Nanobody variants against a DUF1508 domain-containing protein

The target was a DUF1508 domain-containing protein from Flavobacteriaceae.

Target sequence: MIKYFTDKSGNHAFKLESTNGNTLLESIPYTNKNDLEQVAATLNILVTKPLLFERKTNYKGEFLFMLKDDQGKVVGNSILYTSEAGMENGIKNLRNIVAPNTTSKP

Starting nanobody, numbered sequentially along the chain: EVQLLESGGGEVQPGGSLRLSCAASGFTFSKAFMSWYRQAPGKQREWVSTILIKGRTYYAESVKGRFTISRDNAKNTLYLQMSSLRAEDTAVYYCAKYVVIFSDDIITLITYWGQGTLVTVKP

Computed backbone of the complex, before any changes:
């Protein structure tokens, strides 16, 4: 599920949530809602490309990943994980919840 | 009303080329996200390529390097140039428009489909 919100500064953002309501990834802030729309329209494509996931460890030894677009710009950051295996499962879960909507409208 | 009409399908030999066109109406074409999908007999419809409003393109790995998506905003037309065609490319090809819908705090992607055009690659 893709959830839209605005931050305290009035920037536009989205979260990718699991069916259990857990946040998997939070987008960077966008000052322009149209830019958020363009990114949202590509999510199902981006998550299929393994090279667009950048894996990181913070200064506390916690694991996270970033999703990037094809131009190398950050789309969003994952939550923090206590293990590499948890982080890798988070990537798999992200791919499973982001799918193209196939519903047609005349 | 959104209308998408594909054309340019037909029979070709392996290694051949075709150019598909999609005539679009009922919306501001230059501000739309546009895609090609295909559906082979007995298979699920699969994504082929997407072109964004500003012209950035994406391709499924199975067609990368062989297919080129393009758009002509003056003619409201989407194109798919297919080359090095293979038997597995046989499918009905669909033009598609994506719409991003905000409903409360939920973002939904809705797809509008054309009627399709058949491409057959024969030995």
């Amino acid at each position: 599920m893709i959830k839209y919100f605005t931050d305290k500064s009035g920037n536009h953002a989205f979260k990718l949530e699991s069916t259990n309501g857990n946040t998997l990834l939070e987008s960077i802030p966008y000052t322009n809602k149209n830019d958020l729309e363009q990114v949202a329209a590509t999510l199902n494509i981006l998550v299929t490309k393994p090279l667009l996931f950048e894996r990181k460890t913070n200064y506390k030894g916690e694991f996270l990943f970033m999703l990037k677009d094809d131009q190398g710009k950050v789309v969003g950051n994952s939550i923090l994980y206590t293990s590499e295996a948890g982080m890798e499962n988070g990537i798999k879960n992200l791919r499973n919840i982001v799918a193209p909507n196939t519903t047609s409208k005349p | 009303e959104v209308q998408l009409l594909e054309s340019g399908g037909g029979e070709v030999q392996p290694g051949g080329s075709l150019r598909l066109s999609c005539a679009a109406s009922g919306f501001t074409f230059s501000k739309a996200f546009m895609s090609w999908y295909r559906q082979a007999p007995g298979k699920q419809r699969e994504w082929v390529s997407t072109i964004l409003i500003k012209g950035r393109t994406y391709y499924a790995e199975s067609v990368k390097g062989r297919f080129t998506i393009s758009r002509d905003n003056a003619k409201n037309t989407l194109y798919l140039q297919m080359s090095s065609l293979r038997a597995e490319d046989t499918a009905v090809y669909y033009c598609a428009k994506y719409v991003v819908i905000f409903s409360d705090d939920i973002i939904t992607l809705i797809t509008y489909w054309g009627q399709g055009t058949l491409v057959t690659v024969k030995p």

All structures and binding effects described here were inferred by computation, and none was measured.

Mutant 1. With Ile107 to Leu in CDR3, the binder was predicted to underperform the starting design. Ile107 had packed against target Ile2 and Tyr4 and shared a backbone hydrogen bond with Ile2, whereas the mutant could not be placed reliably. Isoleucine branches next to the backbone and favors an extended chain, so it may have suited pairing with this target strand better than leucine. The starting design remained the current lead.

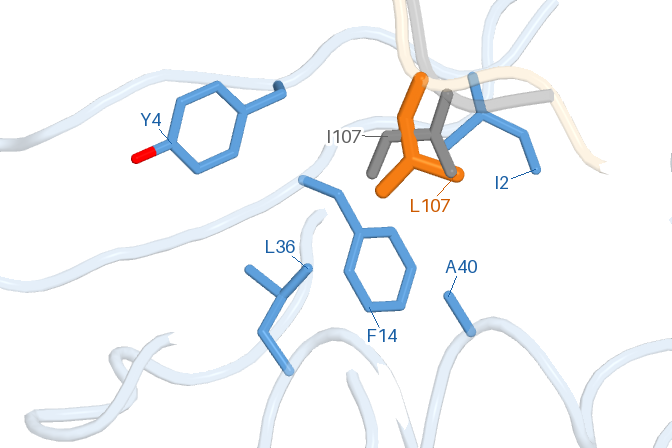
Binder Ile107 to Leu, with the old side chain in gray, the new one in orange, and target Ile2, Tyr4, Phe14, Leu36 and Ala40 in blue. Here and below, any dashes link polar atoms that lie close in one sampled model; a bond that most other predictions lack is treated as absent in the text.

Mutant 2. Upon the replacements Phe33 to Leu in CDR1 and Arg56 to Tyr in CDR2, the complex was predicted to form less readily. Phe33 had rested on target Gln38 and Ala41, while Arg56 had formed a salt bridge with target Asp69 and touched Gln71. The mutant had no dependable binding geometry. Losing either the aromatic ring or the positive charge could have been responsible, and both replacements were dropped.

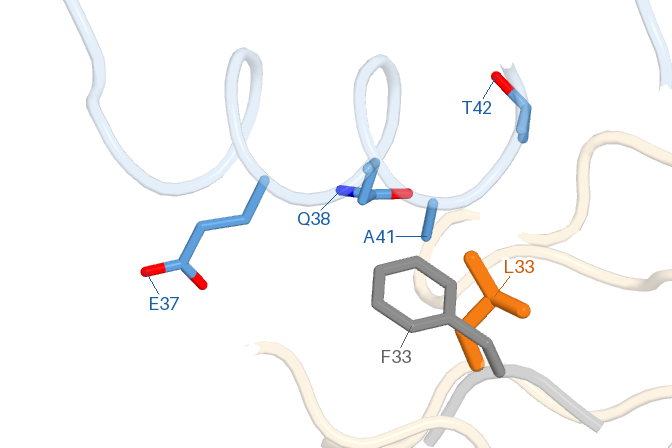
Binder Phe33 to Leu beside target Glu37, Gln38, Ala41 and Thr42.

Mutant 3. For Ile106 to Glu in CDR3, the computed change in binding was an increase. Both side chains lay against target Met1, so the contacts did not explain the gain. A carboxylate may have been better suited to the neighborhood of target Lys3, although no salt bridge appeared. This mutant became the current lead.

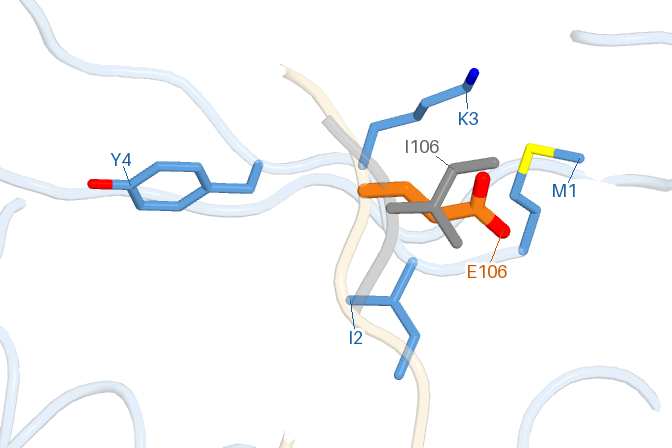
Binder Ile106 to Glu with target Met1, Ile2, Lys3 and Tyr4.

Mutant 4. Thr111 to Pro in CDR3 was predicted to disfavor complex formation strongly. Thr111 had only grazed target Thr102, Thr103 and Ser104, yet the mutant gave no convincing complex. Proline lacks an amide hydrogen and restricts the backbone, so a distorted CDR3 seemed a likelier cause than the loss of those light contacts. Threonine stayed.

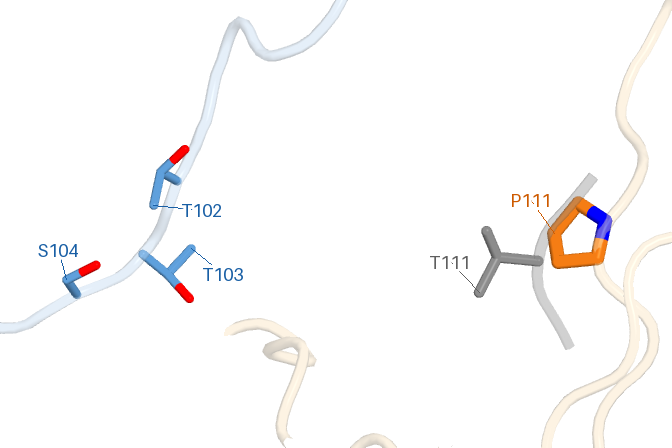
Binder Thr111 to Pro near target Thr102, Thr103 and Ser104.

Mutant 5. Ile110 to Lys in CDR3 was annotated as roughly neutral for predicted affinity. Ile110 had leaned on target Lys105, while the new lysine found no steady partner. Binder Tyr37 and Tyr98 also lost their hydrogen bonds to target Asn44, and Tyr98 gained packing against target Ala41. The isoleucine contact appeared dispensable, but the replacement was not carried forward.

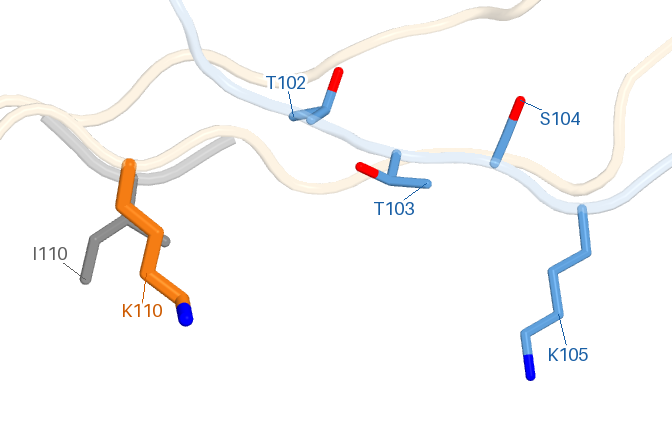
Binder Ile110 to Lys alongside target Thr102, Thr103, Ser104 and Lys105.

Mutant 6. As long as it carried Tyr112 to Ser in CDR3, the binder was expected to fall short of the current lead. Tyr112 had just brushed target Ser104, and serine made no lasting contact. The hydrogen bond from binder framework Tyr37 to target Asn44 also disappeared, suggesting that the large ring helped indirectly, perhaps by supporting the binder's local shape. The mutant was set aside.

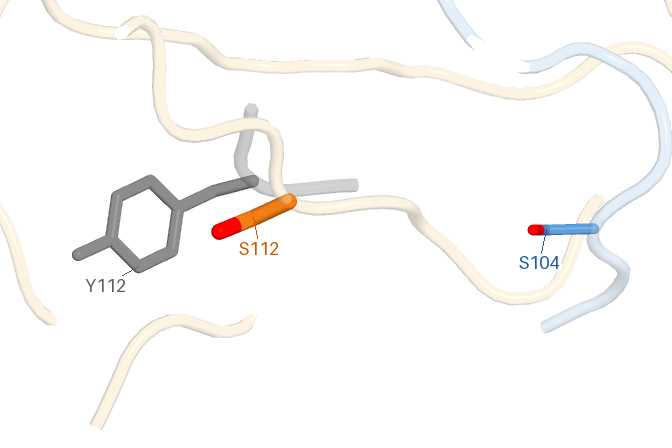
Binder Tyr112 to Ser with target Ser104.

Mutant 7. Upon the replacement Phe33 to Gly in CDR1, the modelled complex formed much less readily. In the current lead, the ring had covered Glu37, Gln38 and Ala41 on the target helix, and without it the binder had no reliable placement. Glycine probably left that surface uncovered and may also have loosened CDR1. It was not kept.

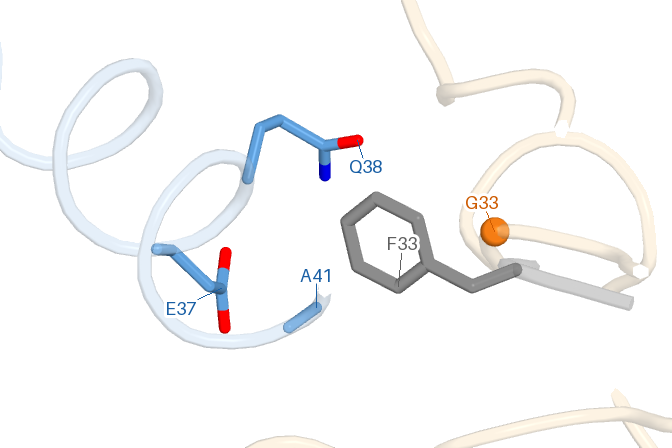
Binder Phe33 to Gly facing target Glu37, Gln38 and Ala41.

Mutant 8. For Tyr58 to Gly in CDR2 together with Phe102 to Lys in CDR3, the predicted change in binding was a large decrease. Tyr58 had packed against target Thr42, Ile45 and Asp70, and Phe102 had sat among target Tyr4, Lys33, Leu36 and Glu37. No trustworthy complex emerged. Two aromatic contacts were removed at once, so their shares of the loss could not be separated, and the pair was discarded.

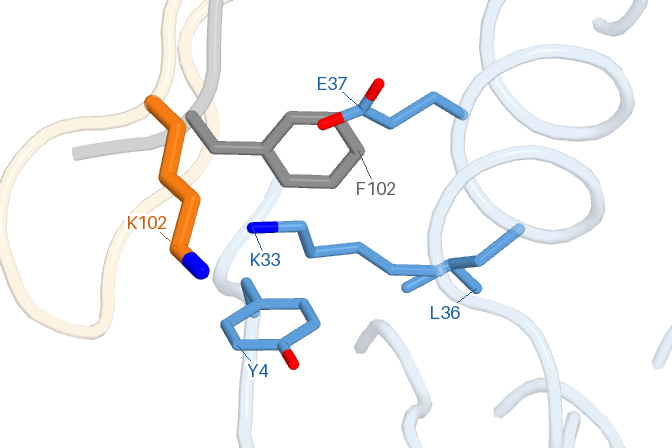
Binder Phe102 to Lys among target Tyr4, Lys33, Leu36 and Glu37.

Mutant 9. Phe33 to Tyr in CDR1 was predicted to favor complex formation strongly. Tyrosine kept the ring's contacts with target Glu37, Gln38 and Ala41, while binder Tyr98 traded its hydrogen bond to target Asn44 for packing against Ala41. The added hydroxyl plausibly suited the polar side chains on this part of the helix without sacrificing aromatic coverage. This mutant, which also carried Glu106, became the current lead.

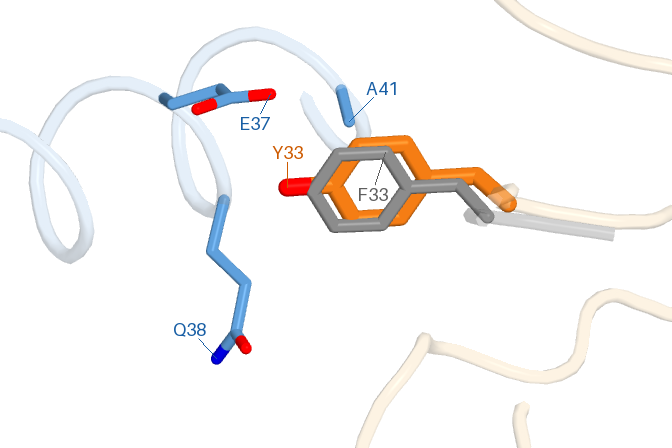
Binder Phe33 to Tyr beside target Glu37, Gln38 and Ala41.

Mutant 10. Ile53 to Pro in CDR2 was classed as about affinity-neutral in the prediction. Neither residue made a persistent contact with the target, which probably explained why even proline was tolerated. The salt bridge between binder Asp105 and target Lys3 was lost at no evident cost. The current lead was unchanged.

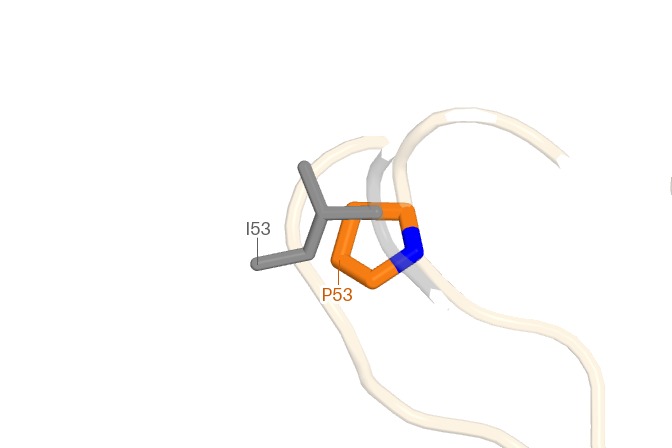
Binder Ile53 to Pro, with no target residue close enough to be drawn.

Mutant 11. With Tyr33 to Lys in CDR1 and Phe102 to Trp in CDR3, the binder was expected to trail the current lead by a wide margin. Tyr33 had lain on target Glu37, Gln38 and Ala41, and Phe102 against target Tyr4, Lys33, Leu36 and Glu37. The mutant's position on the target was uncertain. Lysine may have been a poor substitute for a flat ring, tryptophan may have been too large, or both. Neither was retained.

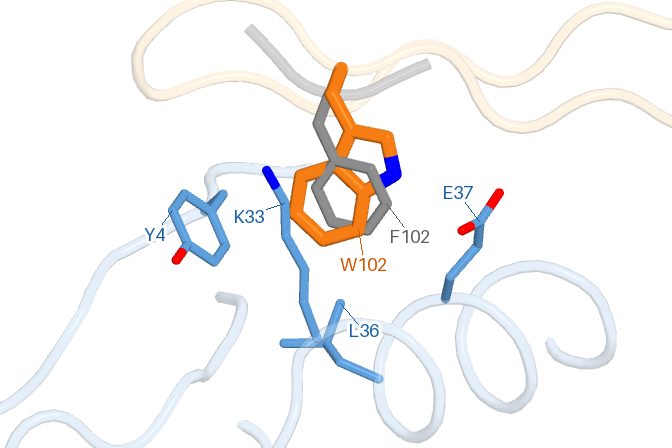
Binder Phe102 to Trp with target Tyr4, Lys33, Leu36 and Glu37.

Mutant 12. Upon the CDR3 replacements Tyr98 to Phe and Val100 to Ile, the complex was computed to form far less readily. Phe98 still touched target Ala41, while Ile100 kept valine's contacts with target Glu37 and Ala41 but lost Ala40. Binder Tyr33 and Leu52 also came away from target Gln38, and binder Leu109 from target Ile2. Either the missing hydroxyl or the extra bulk may have altered how the binder sat on the helix. Both replacements were dropped.

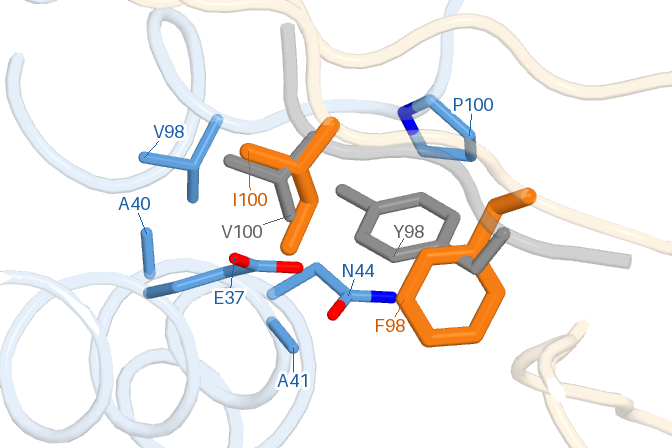
Binder Tyr98 to Phe and Val100 to Ile, with target Glu37, Ala40, Ala41, Asn44, Val98 and Pro100.

Mutant 13. For Val100 to Lys with Tyr112 to Lys, both in CDR3, predicted binding decreased sharply. Val100 had fitted against target Glu37, Ala40 and Ala41, and Tyr112 against target Pro106. The mutant settled into no credible arrangement. A long, charged side chain seemed ill suited to the two alanines, though losing the ring at binder position 112 could also have contributed. The current lead stood.

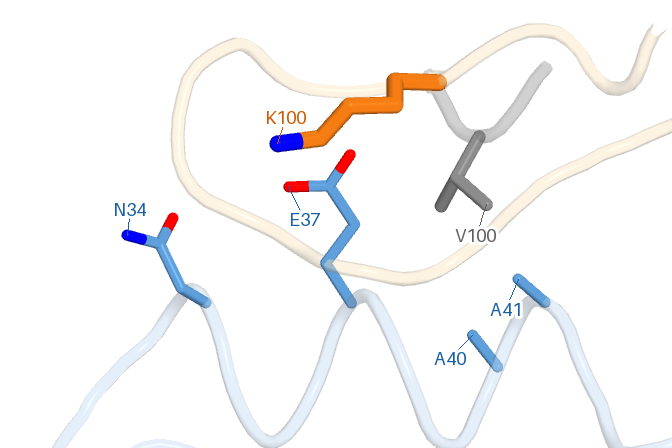
Binder Val100 to Lys, laid onto the earlier design's pose, near target Asn34, Glu37, Ala40 and Ala41.

Mutant 14. Asp105 to Phe in CDR3 likely disfavored complex formation, according to the prediction. The backbone hydrogen bond with target Tyr4 survived, but the salt bridge to target Lys3 was lost, as was the bond from binder Tyr37 to target Asn44. Because mutant 10 had lost the same salt bridge harmlessly, a bulky hydrophobic ring at a polar site was the more plausible cause. Aspartate stayed.

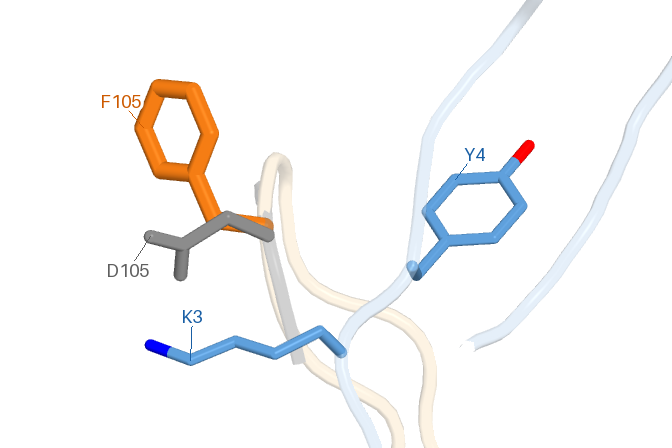
Binder Asp105 to Phe beside target Lys3 and Tyr4.

Mutant 15. Phe102 to Tyr in CDR3 was annotated as greatly reducing predicted affinity. Phenylalanine had nestled between Tyr4 on the target strand and Lys33, Leu36 and Glu37 on the target helix, whereas the mutant could not be positioned with confidence. The only addition was a hydroxyl, which suggested a snug site with little room for a polar tip. The replacement was not kept.

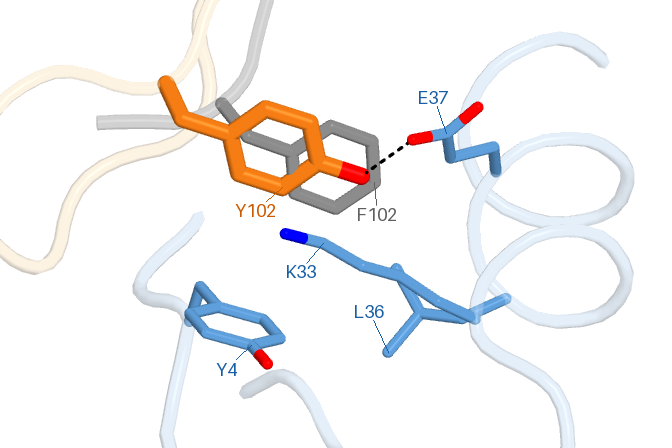
Binder Phe102 to Tyr among target Tyr4, Lys33, Leu36 and Glu37.

Mutant 16. As long as Leu52 to Ser in CDR2 was included, the binder was predicted to fall far behind the current lead. Leu52 had packed against target Gln38 and Thr42, and the mutant yielded no well-defined complex. Serine was probably too short and polar to cover that stretch of helix, and leucine was retained.

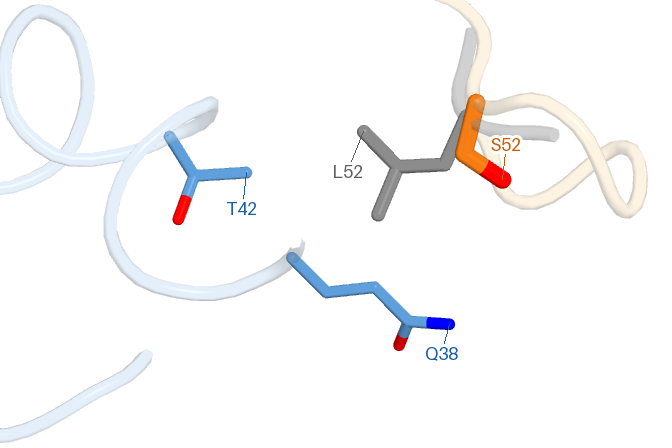
Binder Leu52 to Ser facing target Gln38 and Thr42.

Mutant 17. Upon the CDR3 replacements Thr111 to Trp and Tyr112 to Trp, the complex was predicted to form more readily. Thr111 had only skimmed the target's C-terminal loop, whereas Trp111 packed against target Pro100 and made a backbone hydrogen bond to Ser104. Trp112 gave up tyrosine's contact with target Pro106 and found no steady substitute. Elsewhere, binder Glu61 gained a salt bridge with target Lys49, Tyr98 a hydrogen bond to the backbone of target Ala41, and Ile107 a contact with target Ala40. Binder Tyr33 and Leu52 left target Gln38, and Leu109 left target Ile2, so those same losses probably did not explain mutant 12 on their own. The contacts pointed toward Trp111, but neither tryptophan was tested alone. Both entered the current lead.

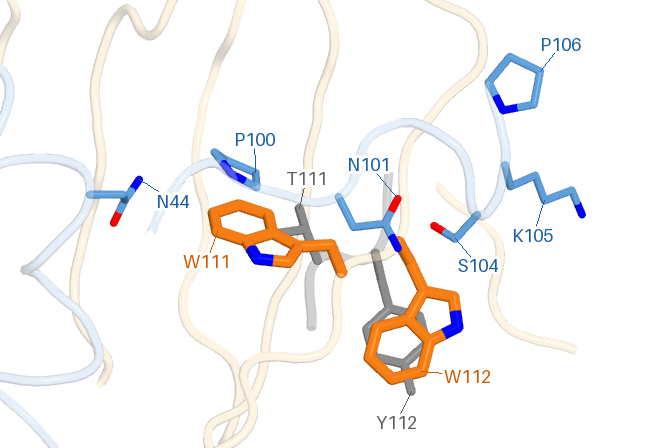
Binder Thr111 to Trp and Tyr112 to Trp, with target Asn44, Pro100, Asn101, Ser104, Lys105 and Pro106.

Mutant 18. For Asp105 to Ser in CDR3, computed binding showed essentially no change. Serine preserved the backbone hydrogen bond with target Tyr4 and lost the salt bridge to target Lys3, which binder Glu106 took over, perhaps in compensation. The bridge from binder Glu61 to target Lys49 also disappeared. The current lead was kept.

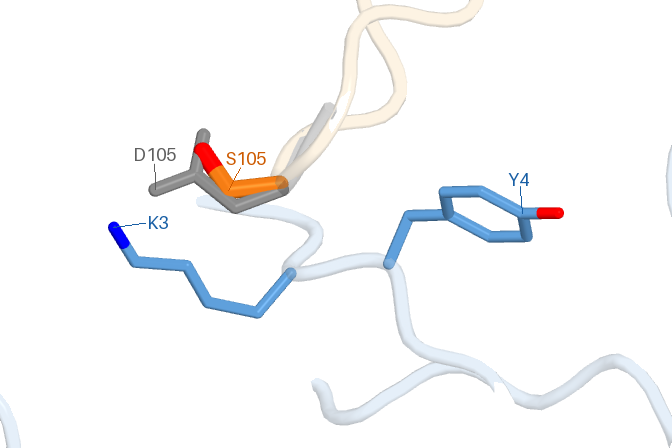
Binder Asp105 to Ser near target Lys3 and Tyr4.

Mutant 19. Asp105 to Asn in CDR3 was predicted to leave complex formation about as it was. The backbone bond with target Tyr4 again persisted, and this time nothing replaced the salt bridge to target Lys3. The charge therefore seemed unnecessary when the side chain remained small and polar. The replacement was not carried forward.

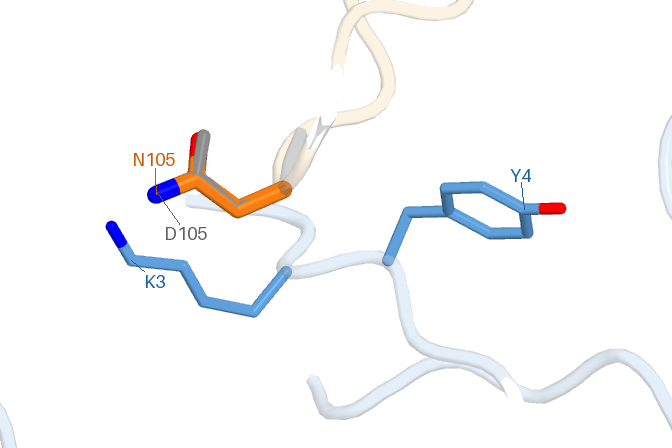
Binder Asp105 to Asn with target Lys3 and Tyr4.

The best design overall was mutant 17, which combined Phe33 to Tyr, Ile106 to Glu, Thr111 to Trp and Tyr112 to Trp. It was predicted to bind far better than the starting design, and its interface was modelled with confidence.

Final sequence: EVQLLESGGGEVQPGGSLRLSCAASGFTFSKAYMSWYRQAPGKQREWVSTILIKGRTYYAESVKGRFTISRDNAKNTLYLQMSSLRAEDTAVYYCAKYVVIFSDDEITLIWWWGQGTLVTVKP

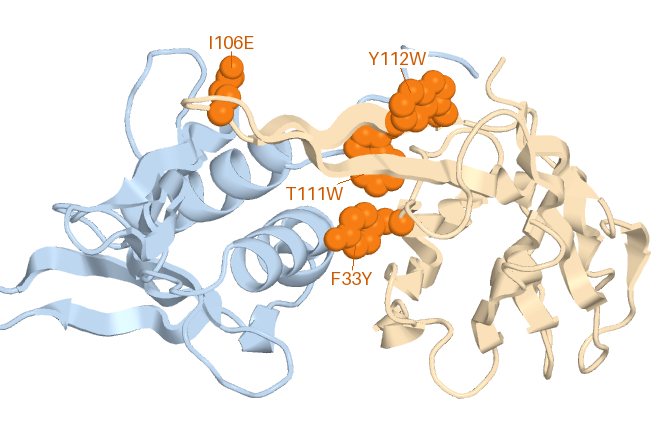
The whole final complex, with the target in pale blue, the binder in pale orange and the side chains that differ from the start as orange spheres.

Along the target helix, the predictions favored closely fitted aromatic and aliphatic side chains. Binder position 33 did best with tyrosine, which in the final model packed against target Ala41 and hydrogen bonded to Glu37. Position 102 preferred phenylalanine, so the same added hydroxyl helped at one site and hurt at another. Binder Leu52 was also worth keeping, as were Arg56, Tyr58, Tyr98 and Val100, although those four were changed only in double mutants.

At the target's N-terminal strand, the predictions favored backbone pairing with CDR3, with a small polar residue at binder position 105, glutamate at 106 and isoleucine at 107. Near the target's C-terminal loop, they favored tryptophans at binder positions 111 and 112 as a pair, while positions 53 and 110 each tolerated the one replacement tried. The binder changes to avoid were shrinking the side chains at 33, 52 or 112, adding a hydroxyl at 102, and placing phenylalanine at 105, leucine at 107 or proline at 111.